Q: The surface the binder covers is mostly helical, a mix of small nonpolar side chains, tyrosine, cysteine, and both acidic and basic residues. It belongs to a DUF4224 domain-containing protein from Betaproteobacteria, and the binder is a nanobody. These are the two chains, each numbered straight through from its first residue.
Target sequence: MNPTLTASELEAITGYRTPSRQLQTLHDRGFTRAYRNRLGEVVLERPHYDAVCRGEYARTNQTRPTVNTTFLRRAA
Starting nanobody: QVQLVESGGGLVQPGRSLRLSCAASGYGFSILPLAWYRQAPGKQRELVASINPDGSTYYADSVKGRFTISRDNGKNTVYLQMNSLKPEDTAVYYCNVNFNDYWGQGTQVTVSS

Structure prediction before any mutation:
């Protein structure tokens, strides 16, 4: 059981291995509880990840009238 | 990076069914939230259905009860089963990773008598 995302999962969702890039990407996507621990490793709790993916915060507003509202954020 | 390839579109009569497939390549398919979008001519692209890594789903009101999204992590594939098709379902259908900028090429669905 992994209460936090693994290193390979973090690389898959962010596209980066570098902790500073991973954290920036996660914060840009609304994973506001992601942080770096004392060892400099990114920590993202699985319940938080699942909640953001369910659209409890950001994605529920995709029906607002804008061009390409389904592309609200880009991953880098 | 994940590459997405849609298939399964076609021309069908109203009331019939189609199953769309989206095959993904790349790392970490099972942790990715996936979605189907559609775009009709002259309209904005709209979210049709999504499925999260934990299995939770979302459906647009216009397709609830008729469409079903599912995923097979062993095959790196997400599906859209479309039943009771109506002319207003005519569109190009795209699959995407919901928080990443990965898009398939799209597959045309035309519902017409």
């Amino acid at each position: 059981m992994n209460p936090t995302l693994t290193a390979s999962e973090l690389e898959a969702i962010t596209g980066y291995r570098t902790p500073s890039r991973q954290l920036q990407t996660l914060h840009d996507r609304g994973f506001t509880r992601a942080y770096r621990n004392r060892l400099g490793e990114v920590v993202l709790e699985r319940p938080h990840y699942d909640a953001v993916c369910r659209g409890e915060y950001a994605r529920t507003n995709q029906t607002r009238p804008t061009v390409n509202t389904t592309f609200l954020r880009r991953a880098a | 990076q994940v590459q997405l390839v849609e298939s399964g579109g076609g021309l069908v009569q109203p009331g019939r069914s189609l199953r769309l497939s989206c095959a993904a390549s790349g790392y970490g398919f099972s942790i990715l939230p996936l979605a189907w979008y559609r775009q009709a001519p002259g309209k904005q692209r709209e979210l049709v259905a999504s499925i999260n890594p934990d299995g939770s789903t979302y459906y647009a009101d216009s397709v609830k009860g008729r469409f079903t999204i599912s995923r097979d992590n062993g095959k790196n594939t997400v599906y859209l089963q479309m039943n009771s098709l109506k002319p207003e379902d005519t569109a190009v259908y795209y699959c995407n990773v919901n928080f990443n900028d990965y898009w398939g090429q799209g597959t045309q669905v035309t519902v017409s008598s």
How does the starting nanobody sit on that surface?

A: All three CDRs take part. In CDR1, I31 lies against the target's E9, I13 and Y49, and its backbone hydrogen-bonds to Y49, while L32 also reaches I13. In CDR2, N52 meets the target's C53, S56 meets R54, and D54 forms a salt bridge with R54 despite sitting near the like-charged D50. In CDR3, F99 covers the target's R29, Y49 and C53, with a backbone hydrogen bond to R29. Structures and outcomes alike come from computation; no experiment has tested any of them. "The reference" means the best design so far, which for now is this one.

Q: The first design pairs D54F in CDR2 with N100V in CDR3. How would you categorise it: affinity-enhancing, affinity-reducing or affinity-neutral?

A: Affinity-reducing, and strongly so, by prediction. D54 gives up its salt bridge with the target's R54, and N100 had only light contact with the target's A12, I13 and R29. The model finds no reliable placement for the variant, so its new contacts are unknown. Phenylalanine has no charge to offer R54, which probably matters, but the pair doesn't show which substitution does the damage. The reference stays.

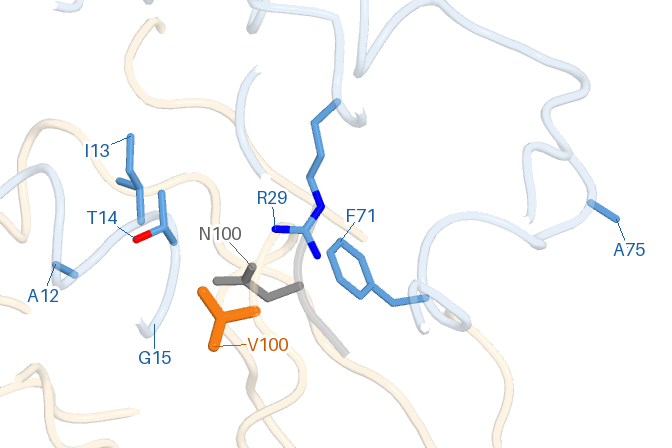
Close-up of N100V, with the old side chain in gray, the new one in orange and the target's A12, I13, T14, G15, R29, F71 and A75 in blue. Dashes in these pictures mark polar contacts in a single prediction; some don't hold up in repeat predictions, and the text doesn't count them.

Q: Now N100A alone, at that same CDR3 position. Does it leave the binder better or worse than the reference?

A: Worse, according to the model. N100 has only that light contact with A12, I13 and R29 on the target, and again the variant gets no dependable pose. Alanine, like valine, is nonpolar, so losing asparagine's polar group may be the cost, though such slight contact hardly explains it fully. The reference is unchanged.

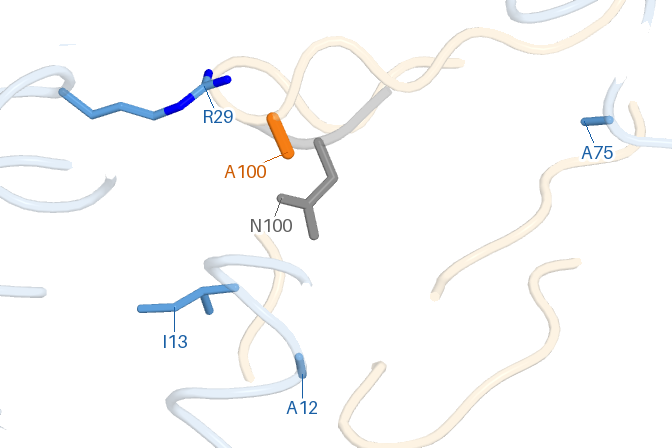
Close-up of N100A, with the target's A12, I13, R29 and A75.

Q: In CDR2, take N52W. N52 sits against the target's C53. Does the variant hold on to the target more tightly?

A: Seemingly not; its predicted grip is far weaker. The model can't place W52 with confidence, so what replaces the contact with C53 is unknown. Tryptophan is much larger than asparagine, and a likely reason is that this spot lacks room for it. The reference carries on as before.

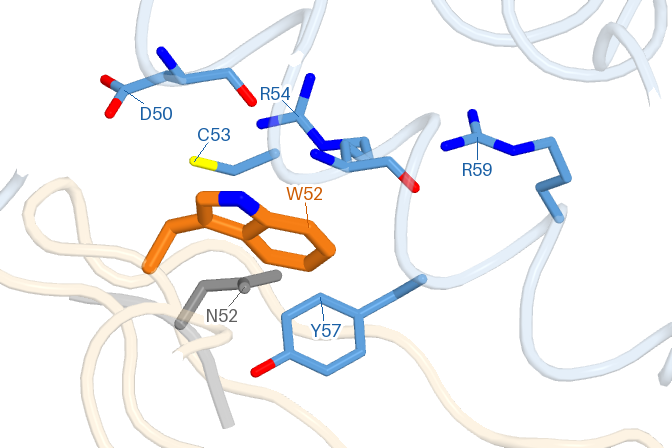
Close-up of N52W, with the target's D50, C53, R54, Y57 and R59.

Q: Then L32I in CDR1, where L32 rests on the target's I13. Would you keep the variant or drop it?

A: Drop it; predicted binding suffers. No trustworthy pose emerges for I32. Leucine and isoleucine are equally nonpolar and nearly the same size, so greasiness isn't the issue. The different branching may fit I13 less well, but the contacts can't confirm that. The reference holds.

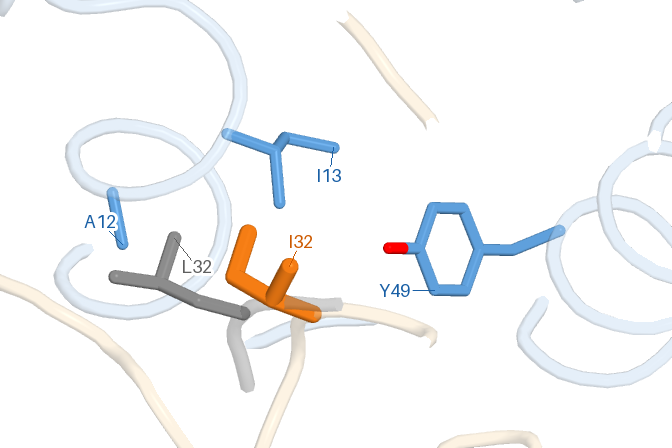
Close-up of L32I, with the target's A12, I13 and Y49.

Q: Next, N98Q and F99P together in CDR3. Do they help or hurt?

A: They hurt, badly, in the model's ranking. N98 has no lasting contact with the target here, whereas F99 covers R29, Y49 and C53 and hydrogen-bonds to R29 through its backbone. The variant has no confident placement. Proline lacks the aromatic ring, so lost coverage is a plausible cause, but N98Q came along and its share is unknown. The reference remains.

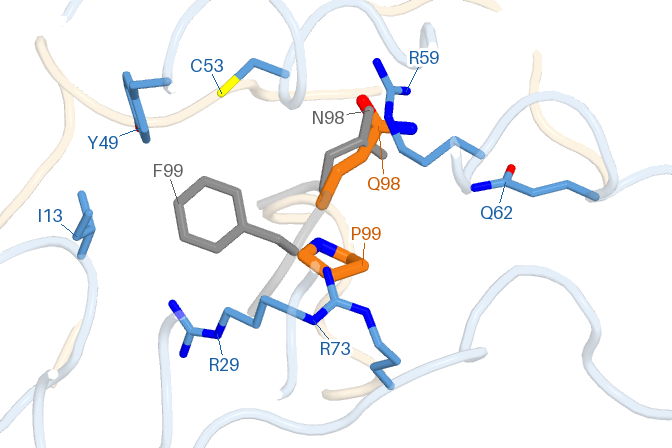
Close-up of N98Q and F99P laid onto the earlier design's pose, with the target's I13, R29, Y49, C53, R59, Q62 and R73.

Q: Back at position 52 in CDR2, consider N52V. Which binds the target more tightly, the variant or the reference?

A: The N52V variant, by a large predicted margin. V52 keeps the contact with the target's C53 and adds Y57. The pose also shifts: P53 now meets the target's Y49, and D101 forms a salt bridge with R29. A compact, nonpolar side chain probably suits the surface around C53 and Y57 better than a polar one. This design becomes the reference.

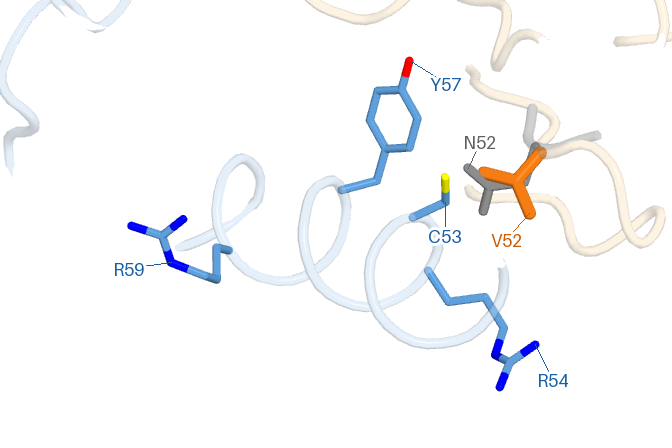
Close-up of N52V, with the target's C53, R54, Y57 and R59.

Q: On the new reference, the CDR3 substitution N98M. Affinity-enhancing, affinity-reducing or affinity-neutral?

A: Affinity-reducing, by a wide margin, the model predicts. In the shifted pose, N98's side chain hydrogen-bonds to the backbone of the target's I13. M98 instead lies over C53, E56 and Y57, with a backbone hydrogen bond to Y57. P33 and L47 gain contacts too, but D101 loses its salt bridge with R29, and F99 leaves Y57. Methionine's side chain can't readily replace asparagine's hydrogen bond, which may be why the new contacts don't compensate. The reference stands.

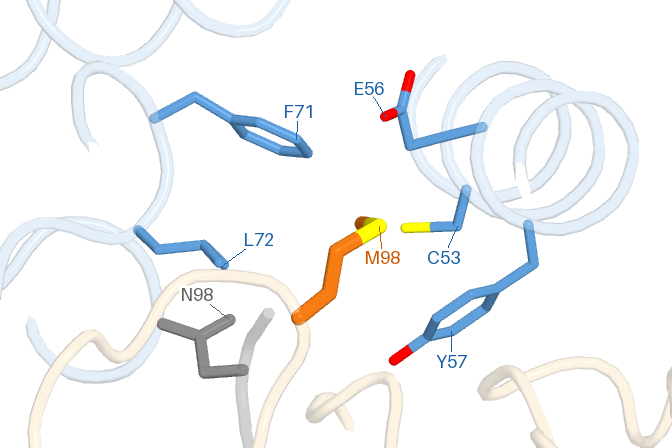
Close-up of N98M, with the old binder laid onto the new pose and the target's C53, E56, Y57, F71 and L72.

Q: Two more in CDR3: N96R with D101T. N96 lightly meets the target's Y57, and D101 pairs with R29. Is the result better or worse than the reference?

A: Far worse, on the predictions. Neither R96 nor T101 makes a steady contact with the target. The pose moves, and N98 loses its hydrogen bond to the backbone of I13, although P33 now reaches C53 and F99 reaches R29. Threonine carries no charge, so the lost salt bridge is a reasonable suspect, but the two substitutions aren't separated. The reference is kept.

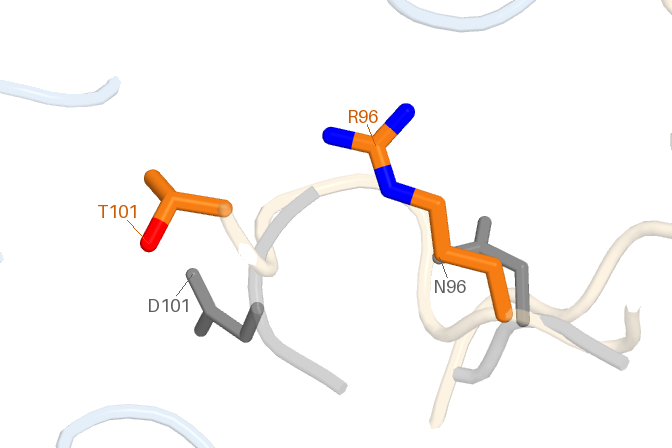
Close-up of N96R and D101T, with the old binder laid onto the new pose and no target residue near enough to be drawn.

Q: Consider N98E with F99W, again in CDR3. Does this variant grip the target more tightly?

A: Seemingly not; its grip is predicted to loosen. E98 gives up the hydrogen bond to I13's backbone and sits over Y57, close to the target's E56. W99 leaves C53, E56 and Y57 for I13, R29, F31 and Y49. Repulsion between E98 and E56 probably contributes, though F99W may share the blame. The reference doesn't change.

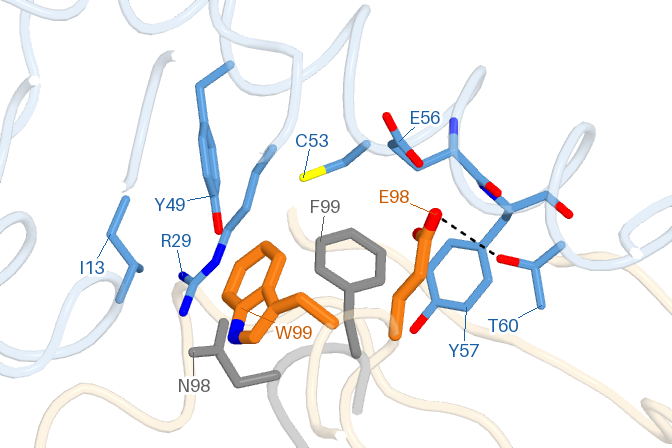
Close-up of N98E and F99W, with the target's I13, R29, Y49, C53, E56, Y57 and T60.

Q: P33V in CDR1 arrives with V52F in CDR2. Both original residues touch the target's Y57, and V52 also touches C53. Keep the variant or drop it?

A: Drop it; the model expects binding to suffer greatly. It gives no reliable pose for either new side chain. Phenylalanine is much bulkier than valine, so crowding near C53 and Y57 is a fair guess, but P33V can't be cleared. The reference survives.

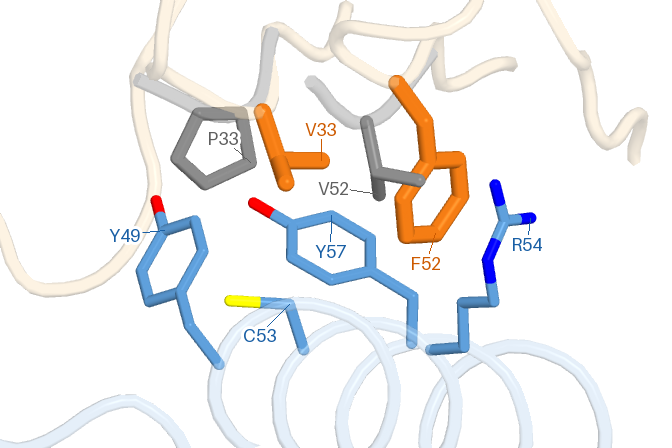
Close-up of P33V and V52F, with the target's Y49, C53, R54 and Y57.

Q: Does I31E help or hurt? I31 is the CDR1 residue lying against the target's E9, I13 and Y49.

A: It hurts, and the predicted loss is large. The variant has no settled pose, so the fate of I31's contacts and its backbone hydrogen bond to Y49 is unclear. Glutamate would bring a negative charge towards the target's E9 and give up a nonpolar side chain beside I13, a likely reason for the loss. The reference stays put.

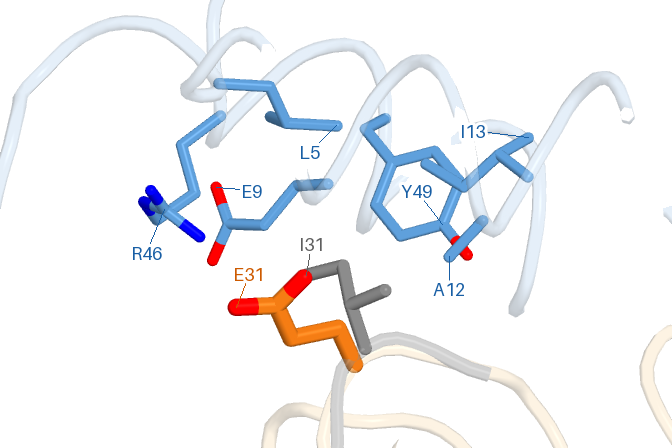
Close-up of I31E laid onto the earlier design's pose, with the target's L5, E9, A12, I13, R46 and Y49.

Q: Compare G28E in CDR1 plus N96Q in CDR3 with the reference. Which binds the target more tightly?

A: The G28E and N96Q variant, the model predicts. G28 only grazed the target's A12; E28 hydrogen-bonds to S8 and lies along S8, E9 and A12, despite the like charge of E9. Q96 turns light contact with Y57 into a hydrogen bond. F99 also gains R29, while L47 loses Y57. The new polar contacts plausibly help, but credit can't be divided between the two. This is the new reference.

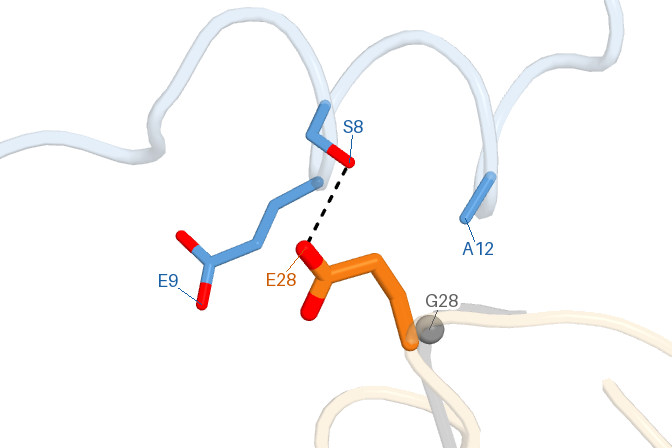
Close-up of G28E, with the target's S8, E9 and A12.

Q: Y59M, at the end of CDR2: affinity-enhancing, affinity-reducing or affinity-neutral?

A: Affinity-neutral, as far as the model can tell. Y59 meets the target through a backbone hydrogen bond to T60, which disappears with M59, and neighbouring Y58 loses its contact with R54. Since Y59's ring had no listed role, changing it may matter little; why the other losses cost nothing isn't clear. The reference is retained.

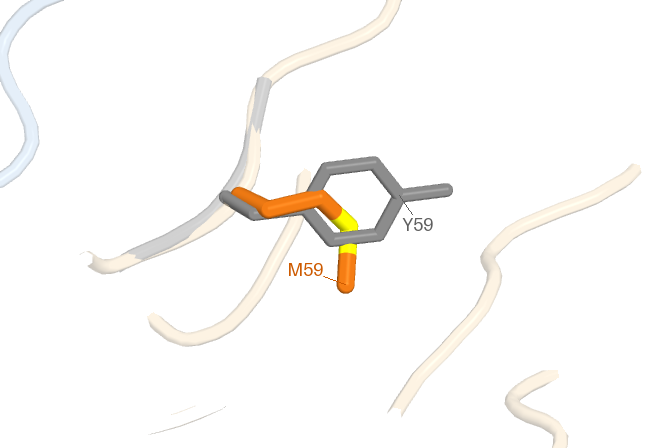
Close-up of Y59M, with the old binder laid onto the new pose and no target residue near enough to be drawn.

Q: Now Y27R in CDR1 with Y58Q in CDR2. Y27 hydrogen-bonds to the target's E11 and touches A12; Y58 lies on R54, Y57 and A58. Better or worse than the reference?

A: Better, by prediction. Oddly, the new side chains do less: R27 only brushes S8 and A12, and Q58 keeps Y57 and A58 but loses R54. The pose shifts, bringing L47 onto Y57 and N61 and giving Y59 a backbone hydrogen bond to N61, while P33, P53 and F99 each lose a contact. The gain may come from this resettling, but the contacts don't settle the matter or separate the pair. This variant becomes the reference.

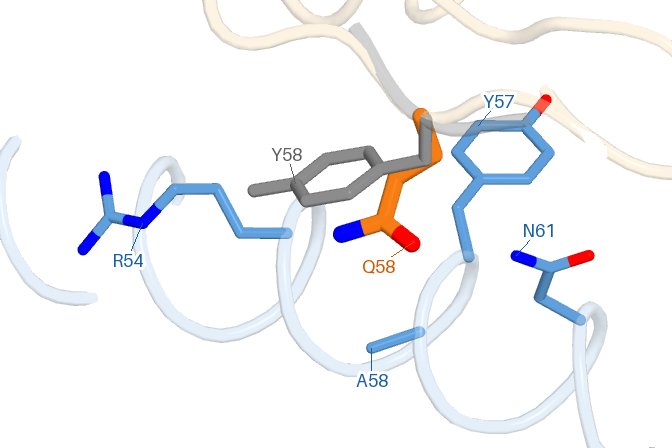
Close-up of Y58Q, with the target's R54, Y57, A58 and N61.

Q: Does L34V, in CDR1, make the binder hold on more tightly?

A: Seemingly not; its predicted grip stays similar. L34 makes only marginal contact with the target's Y57, and so does V34. P53 regains Y49, with no visible benefit. Swapping one nonpolar side chain for a slightly smaller one probably matters little at such a lightly used position. The reference is the same as before.

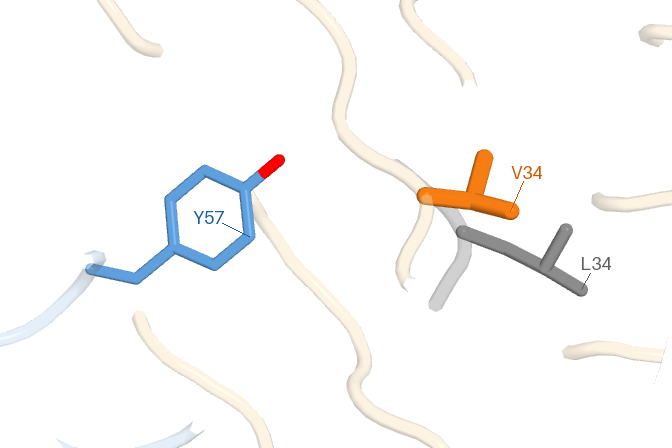
Close-up of L34V, with the target's Y57.

Q: And Q96F in CDR3, where Q96 hydrogen-bonds to the target's Y57. Keep it or drop it?

A: Drop it; binding is predicted to suffer badly. F96 makes only faint contact with Y57, and the hydrogen bond is gone. The pose shifts, costing L47 and Y59 their contacts with N61, though P53, N98 and F99 pick up others. Phenylalanine has no polar group in its side chain to replace glutamine's, the likeliest reason. The reference is not replaced.

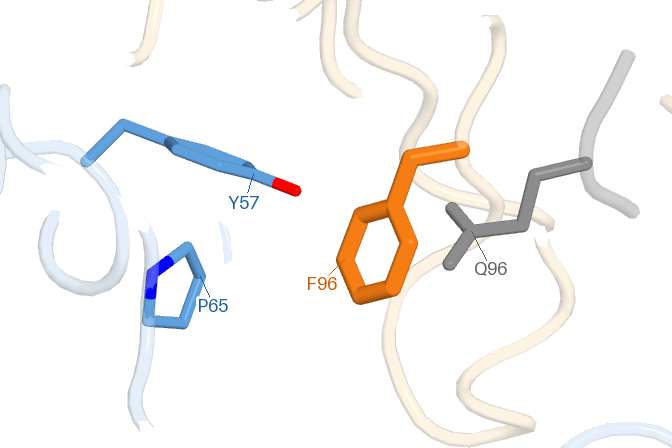
Close-up of Q96F, with the target's Y57 and P65.

Q: Which design ends up best overall?

A: The one carrying Y27R, G28E, N52V, Y58Q and N96Q, predicted to bind far better than the starting nanobody.
Final design: QVQLVESGGGLVQPGRSLRLSCAASGREFSILPLAWYRQAPGKQRELVASIVPDGSTQYADSVKGRFTISRDNGKNTVYLQMNSLKPEDTAVYYCQVNFNDYWGQGTQVTVSS

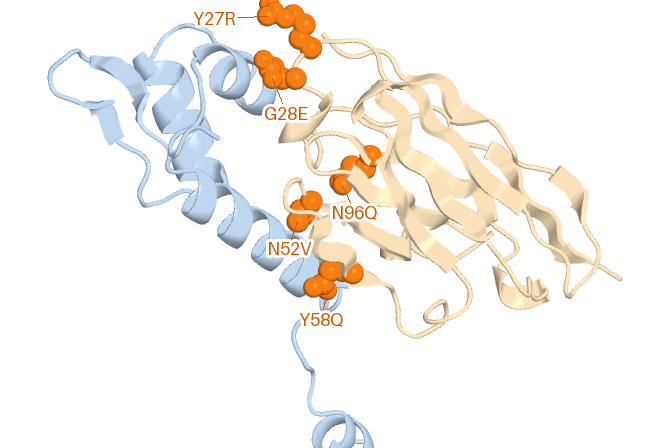
The whole final complex, with the target in pale blue, the binder in pale orange and the side chains that differ from the start as orange spheres.

Q: What, then, does this target want from a binder?

A: The predictions favor a nonpolar CDR1 edge against the target's E9, A12, I13 and Y49: isoleucine at 31, never an acid, and leucine rather than isoleucine at 32. Position 52, facing C53 and Y57, favors compact, nonpolar valine. Asparagine is weaker there and tryptophan far worse; phenylalanine also failed, though alongside P33V.

In CDR3, position 96 favors a polar side chain that can hydrogen-bond to Y57; glutamine serves, and phenylalanine alone is costly. Asparagine is the best choice seen at 98, where its side chain reaches I13's backbone. Methionine fails alone, while glutamine and glutamate fail only in pairs. Asparagine also beats alanine at 100. Keeping F99, and the acids D54 and D101 opposite R54 and R29, looks sensible, but changes there were only tried in company.

E28 can hydrogen-bond to S8, though its benefit is tied to N96Q, just as Y27R and Y58Q can't be told apart. Positions 34 and 59 tolerate the changes tried. Above all, avoid bulk at 52 and added negative charge near E9 or E56, and don't assume that new contacts will repay a lost hydrogen bond or salt bridge.